Redesigning a minibinder against Psychromonas glucokinase

The surface that the binder covers on Psychromonas glucokinase, a glucose-phosphorylating enzyme, is a patch of β-strands bordered by loops. The binder is a helical protein of 82 residues.

Target sequence: MLSVVADVGGTNIRLSVCDLETGELTKLREFACAEFITLDAALVQYFSTLQGEVKHLCIGIACPVENDHVVMTNLSWEFSKKSLKEKLKLESLYVINDYTAISLAVPQQFSLK

Starting binder sequence: MSVIERLRRLLLEVFRELRRRGVDAGFLVEWIYLAHKVLDLAEERGASDEKIRRIIAELREIAESTDEEKHIRFFDEVKRSI

Predicted complex (target, then binder):
Amino acid sequence: MLSVVADVGGTNIRLSVCDLETGELTKLREFACAEFITLDAALVQYFSTLQGEVKHLCIGIACPVENDHVVMTNLSWEFSKKSLKEKLKLESLYVINDYTAISLAVPQQFSLK
Amino acid sequence: MSVIERLRRLLLEVFRELRRRGVDAGFLVEWIYLAHKVLDLAEERGASDEKIRRIIAELREIAESTDEEKHIRFFDEVKRSI
Repeated sequence: MLSVVADVGGTNIRLSVCDLETGELTKLREFACAEFITLDAALVQYFSTLQGEVKHLCIGIACPVENDHVVMTNLSWEFSKKSLKEKLKLESLYVINDYTAISLAVPQQFSLK
Repeated sequence: MSVIERLRRLLLEVFRELRRRGVDAGFLVEWIYLAHKVLDLAEERGASDEKIRRIIAELREIAESTDEEKHIRFFDEVKRSI
């Protein structure tokens, strides 16, 4: 059972595995966003390099994330959080705005419900 | 000890407490993401940056709270909302 964090920038996506015992990040990979038609295609490719099923995912994006439908302005990427979670068979999915990551005092902003 | 190293230790203290309380794995992943983003930002901007200092102060309040029941209730509420 694996946990992954994804940091989606304007041109690159960075992905790492979280160790839930130590809090360490490992298996860092960076891809050009332009290599993929969709965000889930990039995620699927990264997951295919791992040994095990990914069940927990956190995605940080520099765009509005309040709605279920997320649109990234510099990319032709858009997705439904609910659909992405179901397609990837995740137990939990957090999609957060990078600007709110600085605040740490407002965890309710990251609810998936 | 540097401010950034103190920040790293505070983030680890909160992480360990969350694990000890049995907080949901999804929330732990979110915490790890946020913690590493804070450390990246601190390394980029330096420890004197106003946003970094504010984040450290907020983390200190959470990590140094003497009311463990408030911590447990807060984390339990977040866990239930997920």

At the start, the binder's second helix lies across target strands bearing Val5, Asp7, Cys58 and Ile96. Its first helix meets the target loop from Leu20 to Gly23, and its fourth touches target Pro107. No experiments were used: all structures and binding effects are computational predictions. Each round alters the best design so far, the current lead, and is compared with it.

Round 1. K79F replaces binder Lys79, a fourth-helix residue with no lasting target contact. The predicted outcome is a gain of affinity, and the variant becomes the current lead. Phe79 makes no stable contact here either. The binder shifts on the target, but the contacts do not explain the gain.

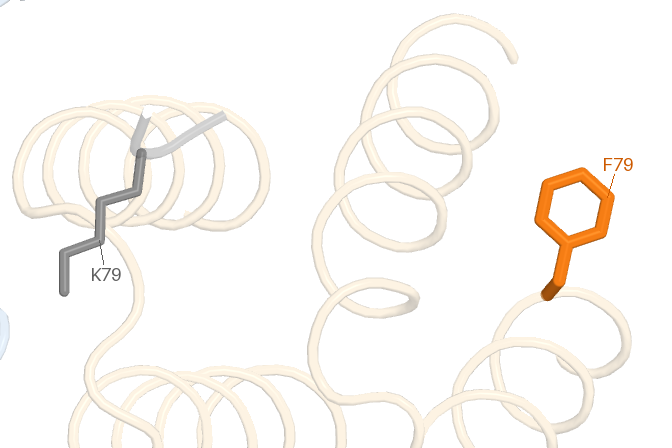
K79F, with the old binder overlaid on the new pose, the old side chain gray and the new one orange; target residues, blue in these close-ups, are too distant to appear. In every panel, a dashed line is a polar contact in that particular model; only those that persist from model to model count as bonds in the text.

Round 2. I32L alters binder Ile32, which rests against target Cys18, Gly23 and Leu25 from the second helix. With it in place, the binder is expected to bind about the same, and the lead stands. Leu32 keeps Cys18 and Gly23 but releases Leu25. Binder Leu12 and Glu30 gain contacts while Phe15 loses some, so the changes may cancel.

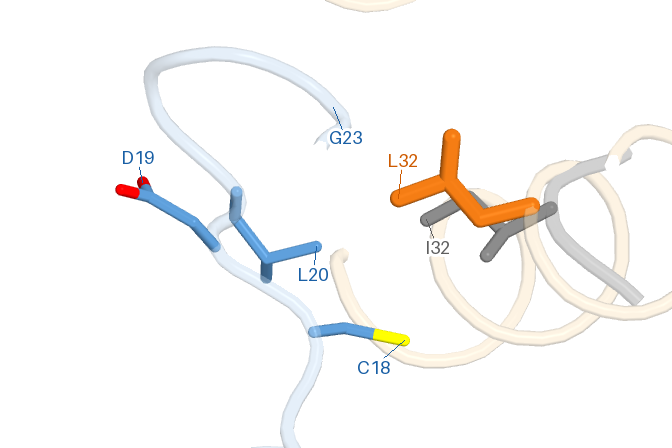
I32L near target Cys18, Leu20 and Gly23, with the old binder overlaid on the new pose.

Round 3. G26W/Y33I/I55R changes binder Gly26, which grazes target His56, Ser92 and Tyr94, and third-helix Ile55, which touches target Tyr99. It also replaces Tyr33, which lies on target Val5, Asp7, Cys58, Gly60 and Ile96 and hydrogen-bonds to Asp98. The likely effect, by computation, is much weaker binding, and the variant is dropped. No reliable pose emerges. Losing the broad ring at 33 is a plausible cause, although Trp26 or Arg55 could also interfere.

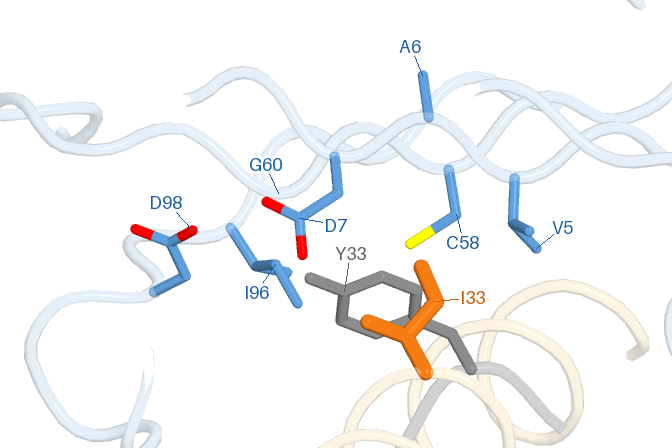
Y33I with target Val5, Asp7, Cys58, Gly60, Ile96 and Asp98.

Round 4. F15H/I32W/H36M replaces first-helix Phe15, which covers target Leu20 to Gly23, along with Ile32 and His36. The latter touches target Leu25 and hydrogen-bonds to the Gly23 backbone. Relative to the current lead, predicted affinity is greatly lowered, and nothing is kept. The binder cannot be placed with confidence. All three positions face one stretch of the target, where tryptophan may be too bulky and histidine too polar.

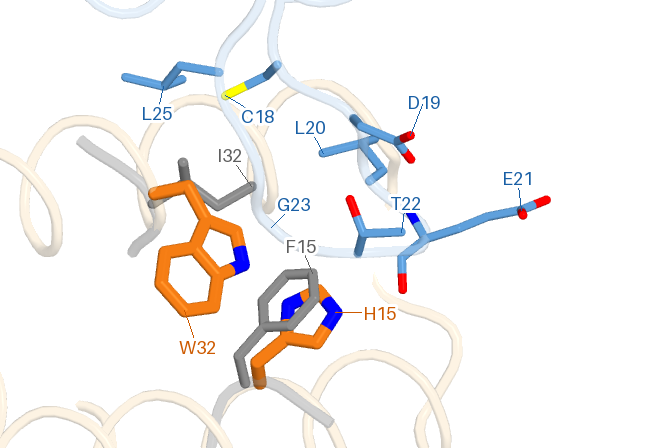
F15H and I32W by target Cys18 to Gly23 and Leu25, with the variant overlaid on the earlier design's pose.

Round 5. I32V/Y33F/K37E changes Ile32 and Tyr33 together with binder Lys37, which forms salt bridges with target Asp7 and Asp98 and hydrogen-bonds to Thr100. The predicted outcome is a loss of affinity, so the lead stands. The pose moves, and Val32 and Phe33 preserve their packing, but Phe33 lacks the hydroxyl that bonded to Asp98. Glu37 puts a negative charge beside Asp7. These polar changes probably outweigh a new salt bridge from binder Arg19 to target Glu21.

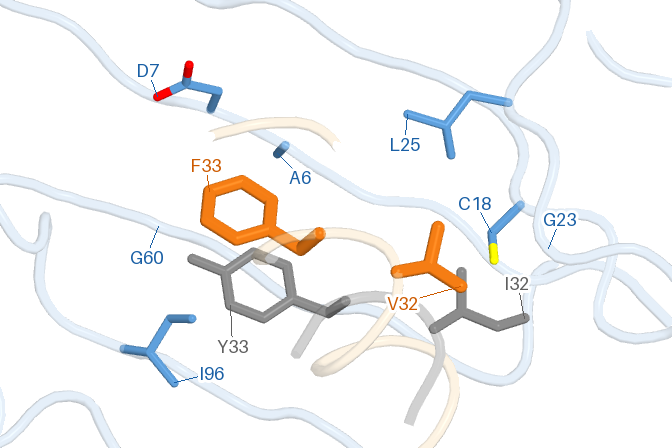
Y33F and I32V with target Asp7, Cys18, Gly23, Leu25, Gly60 and Ile96.

Round 6. W31Y/D40E/T66V alters binder Trp31 and Asp40 in the second helix and Thr66 in a loop, none in regular contact with the target. With these in place, the binder is expected to bind better, and all three enter the lead. The pose adjusts, and Glu40, one methylene longer than aspartate, forms a salt bridge with target Arg14 despite lying near Asp7. That may explain the gain, though indirect effects of Tyr31 and Val66, still without contacts, cannot be excluded.

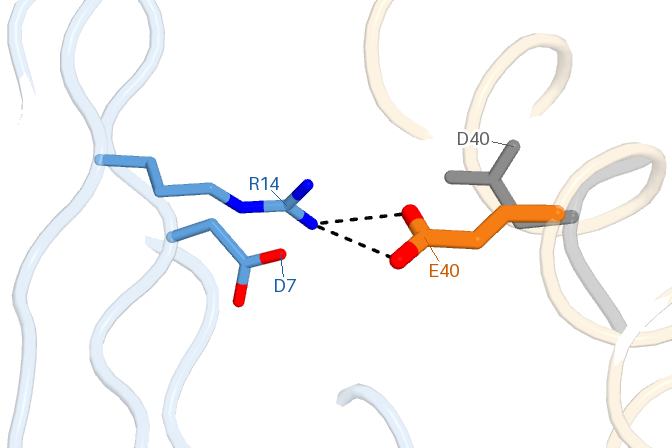
D40E with target Asp7 and Arg14.

Round 7. G26Q/H36M replaces Gly26, at the fringe of target His56, Ser92 and Tyr94, and His36, which lies against Leu25. The likely effect in the model is weaker binding, and the pair is discarded. Gln26 reaches Ser92 and Tyr94, and Met36 retains Leu25, but binder Phe15 loses target Glu21 and Ile32 trades Leu20 for Leu25. The added side chain at 26 may disturb how the helix sits.

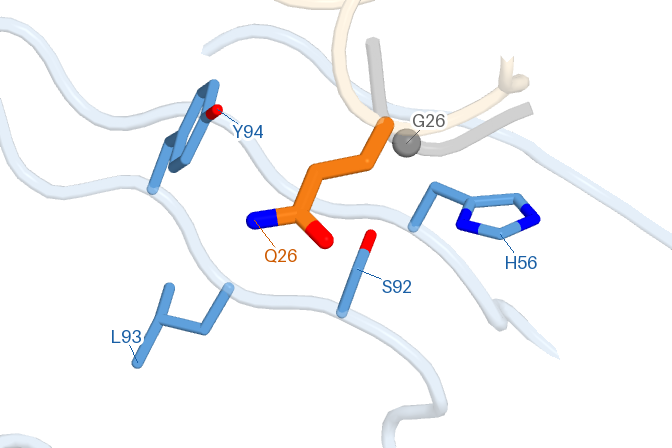
G26Q with target His56, Ser92, Leu93 and Tyr94.

Round 8. L41T/E68N/F79W changes binder Leu41, which brushes target Thr100; Glu68, which hydrogen-bonds to Tyr94; and Phe79, which in this lead touches Tyr99. Relative to the current lead, computed affinity is lowered, and none is kept. No replacement holds a lasting contact, so losing these peripheral attachments probably accounts for the decline.

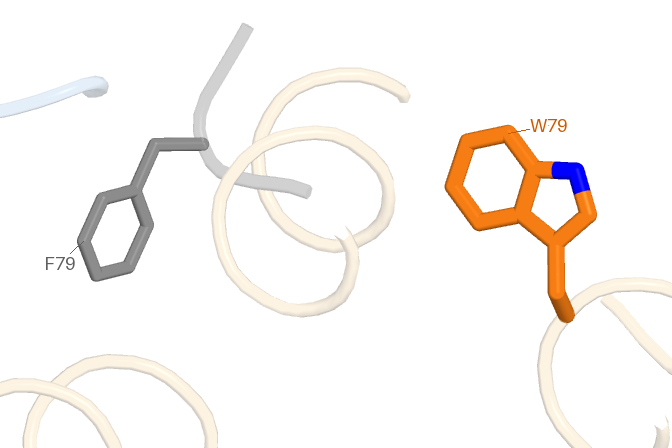
F79W, with the old binder overlaid on the new pose and no target residue near enough to draw.

Round 9. E17R/V29T alters first-helix Glu17, which has no stable target contact, and second-helix Val29, which touches target Leu20 and His56. The predicted outcome is essentially no change in affinity, and the lead stands. The pose shifts, and Arg17 finds no partner. Thr29 hydrogen-bonds to target Ser3, apparently an even exchange for valine's packing.

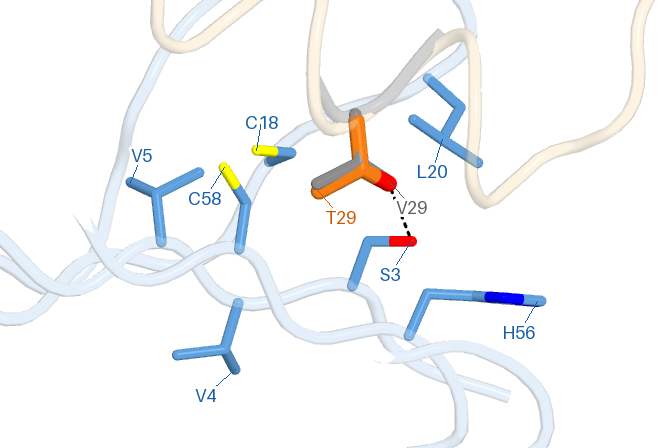
V29T with target Ser3, Cys18, Leu20, His56 and Cys58.

Round 10. E69D shortens binder Glu69, a fourth-helix residue without a regular target partner. With it in place, the binder is expected to bind about as well, and it is not adopted. Asp69 keeps the charge and is likewise unengaged. Binder Lys37 stops packing against target Asp98, at little apparent cost.

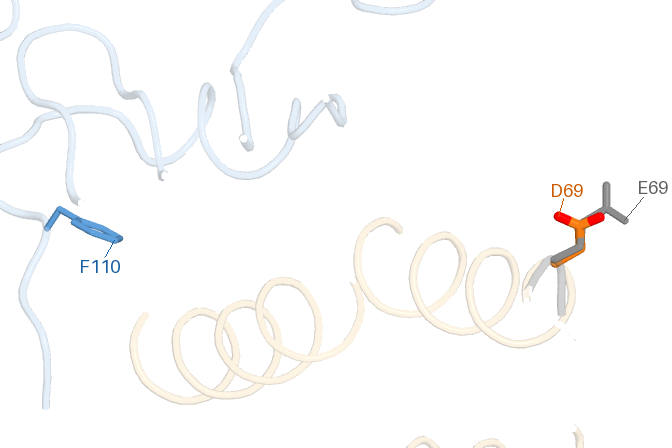
E69D with target Phe110.

Round 11. V29T/I72V again replaces Val29, beside target Leu20 and His56, now with fourth-helix Ile72, which has no persistent contact. The likely effect is that predicted binding gets neither stronger nor weaker, and the lead stands. Thr29 again bonds to Ser3, Val72 stays clear of the target, and binder Glu30 gains target Cys58. A new hydrogen bond need not bring a net gain, perhaps because its partners must give up water.

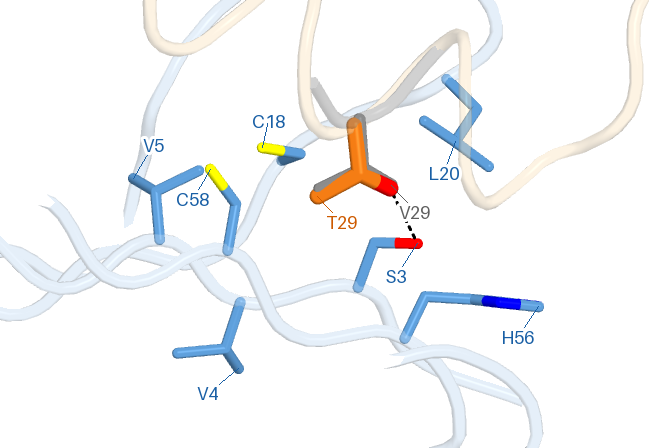
V29T amid target Ser3, Val5, Leu20, His56 and Cys58.

Round 12. E40D/E68K changes the binder glutamates paired with target Arg14 and Tyr94, respectively. Relative to the current lead, modelled affinity is lowered, and the variant is dropped. The binder moves and both interactions disappear. Either loss could be responsible.

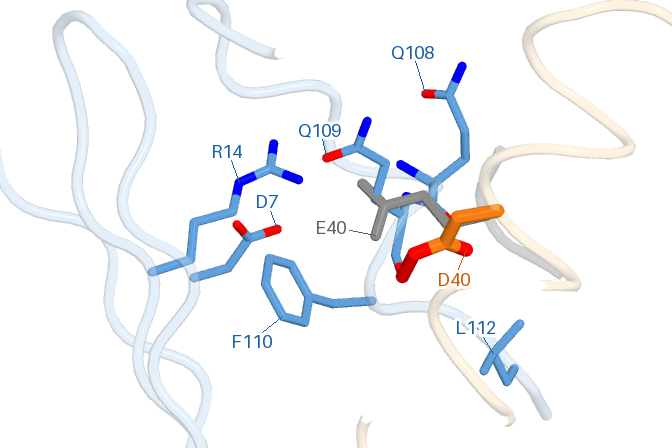
E40D with target Asp7, Arg14, Gln109 and Phe110.

Round 13. F15M replaces the binder ring that spans target Leu20, Glu21, Thr22 and Gly23. The predicted outcome is a loss of affinity, so Phe15 stays. Met15 touches only Thr22, while binder Tyr33 and Lys37 lose packing against target Asp7 and Asp98, respectively. In this lead, the slimmer side chain seems to leave the loop poorly covered.

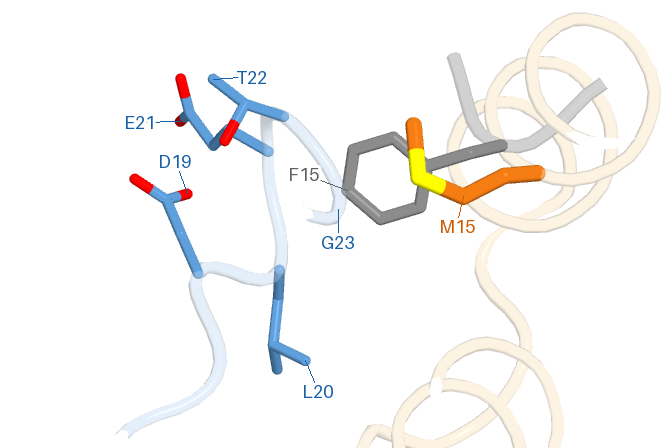
F15M with target Asp19 to Gly23.

Round 14. G26A/E40D/R80L changes Gly26, close to target Tyr94; Glu40, paired with Arg14; and fourth-helix Arg80, which touches Tyr99. With these in place, the binder is expected to bind worse, and none is kept. Ala26 meets Tyr94, and Leu80 loses Tyr99. Asp40 keeps the Arg14 salt bridge this time, so crowding at 26 or the lost Tyr99 contact may be the cause.

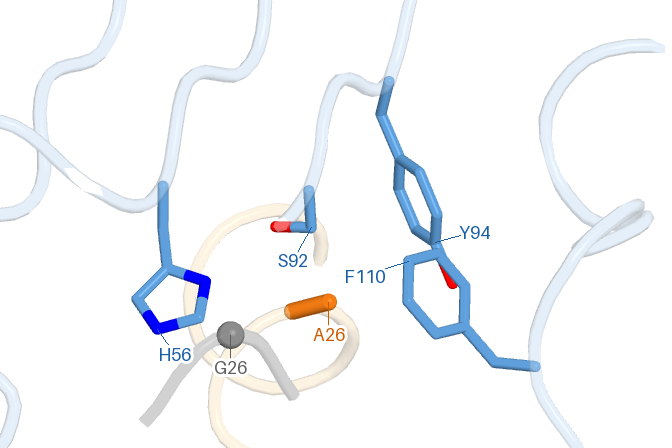
G26A with target His56, Ser92, Tyr94 and Phe110.

Round 15. H36K/E40D replaces His36, against target Leu25, and Glu40, paired with Arg14. The likely effect in the model is much weaker binding, and the pair is discarded. Lys36 still touches Leu25, but the pose changes, Asp40 misses Arg14, and binder Ile32 moves from Leu20 to Leu25. A positive charge beside hydrophobic Leu25 may compound the lost salt bridge.

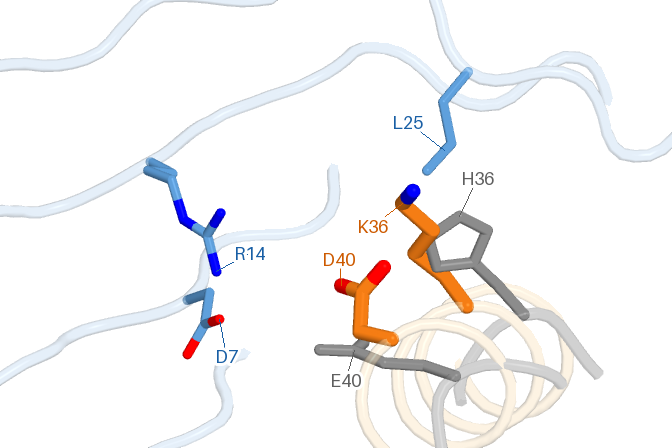
H36K and E40D with target Asp7, Arg14 and Leu25.

Round 16. L28Y/L34Q/F79W alters second-helix Leu28, which skims target Leu20, and Leu34, which rests on Ile96, plus Phe79, against Tyr99. Relative to the current lead, predicted affinity is lowered, and the variant is dropped. Tyr28 gains a closer contact with Leu20, but polar Gln34 only grazes Ile96, and Trp79 meets Asp98 instead of Tyr99. Binder Phe15 and Ala25 also lose contacts. Poorer hydrophobic packing is a reasonable explanation.

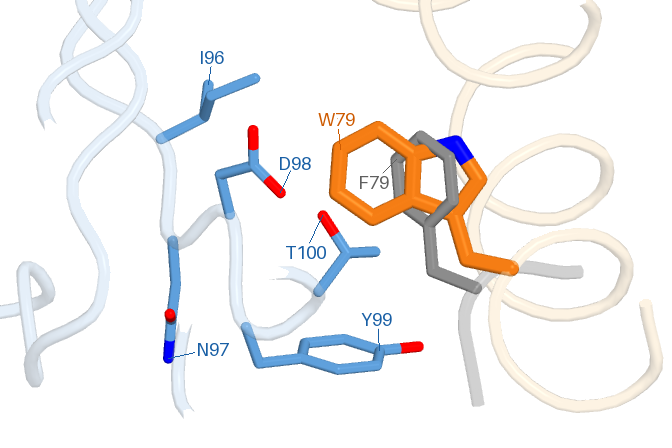
F79W with target Ile96 to Thr100.

Round 17. F15M/R16V/I32L changes Phe15, over target Leu20 to Gly23; Arg16, with no stable contact; and Ile32, here against Cys18, Leu20 and Gly23. The predicted outcome is a large gain of affinity, and all three enter the lead. Met15 takes Leu20, Val16 takes Thr22, and Leu32 holds Cys18 and Gly23. Binder Leu12 and Arg19 add loop contacts, although Lys37 loses target Asp98. Alone, F15M is predicted to hurt and I32L, in an earlier lead, to do little. This suggests that Val16 matters, perhaps by sharing the loop with Met15, but it is never tested by itself.

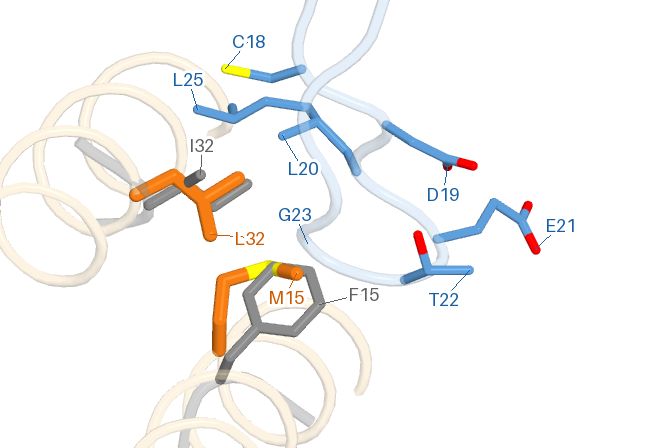
I32L and F15M with target Cys18 to Gly23 and Leu25.

Round 18. V29T/Y33W replaces Val29, now against target Leu20 and Cys58, and Tyr33, which covers the central strands and now hydrogen-bonds to Asp7. With these in place, the binder is expected to bind better, and both are kept. Thr29 bonds to Ser3 and touches His56 and Leu57. Trp33 preserves tyrosine's packing and hydrogen-bonds to the Ala6 backbone, while binder Glu30 loses target Ile96. Since earlier V29T variants change little, the larger indole ring is the likelier source of the gain, though the two may cooperate.

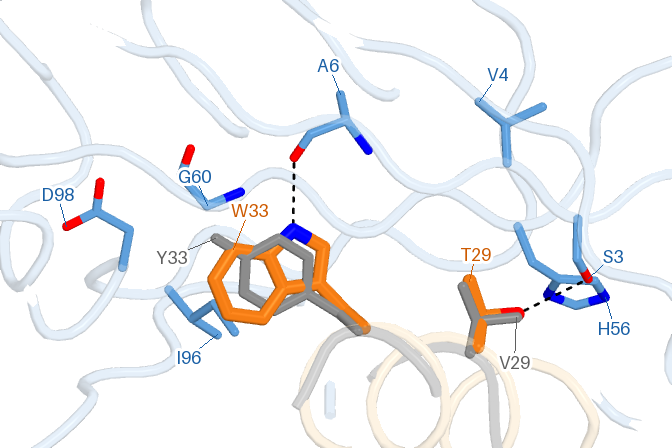
Y33W and V29T with target Ser3, Ala6, His56, Gly60, Ile96 and Asp98.

The best design overall is that of round 18, carrying F15M/R16V/V29T/W31Y/I32L/Y33W/D40E/T66V/K79F. Its interface is modelled with confidence, and it is predicted to bind far better than the starting design.

Final binder sequence: MSVIERLRRLLLEVMVELRRRGVDAGFLTEYLWLAHKVLELAEERGASDEKIRRIIAELREIAESVDEEKHIRFFDEVFRSI

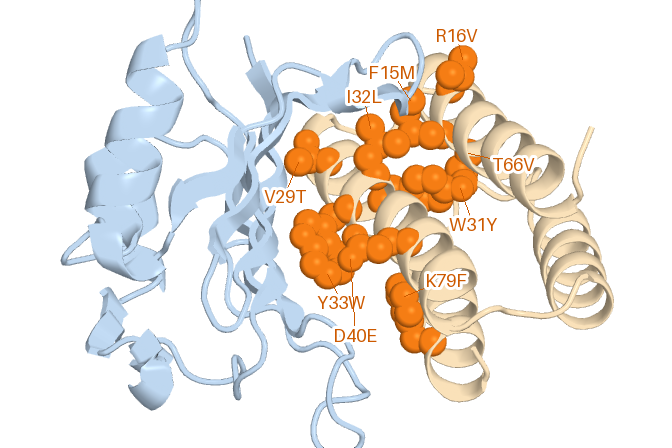
The whole final complex, with the target pale blue, the binder pale orange and side chains that differ from the start as orange spheres.

On this target, the predictions favor a large aromatic residue with a hydrogen-bond donor at binder position 33, spread over target Val5, Cys58, Gly60 and Ile96, with leucine at 34 beside it. They favor covering the target's Leu20 to Gly23 loop with hydrophobic side chains, best achieved here by Met15, Val16 and Leu32 together. Binder Lys37 suits target Asp7, and binder Glu40 has the reach for target Arg14. Around the edges, the favored design has histidine at 36 against target Leu25, phenylalanine at 79 against Tyr99, and threonine at 29 bonding to Ser3, though valine there appears comparable.

The predictions disfavor methionine at 15 as a lone change. They also caution against any side chain at 26, tryptophan at 32 or 79, a small residue at 33, a polar one at 34, replacing His36 or Glu68, an acid at 37 and the shorter aspartate at 40. These cautions are less certain, because each comes from variants carrying several substitutions.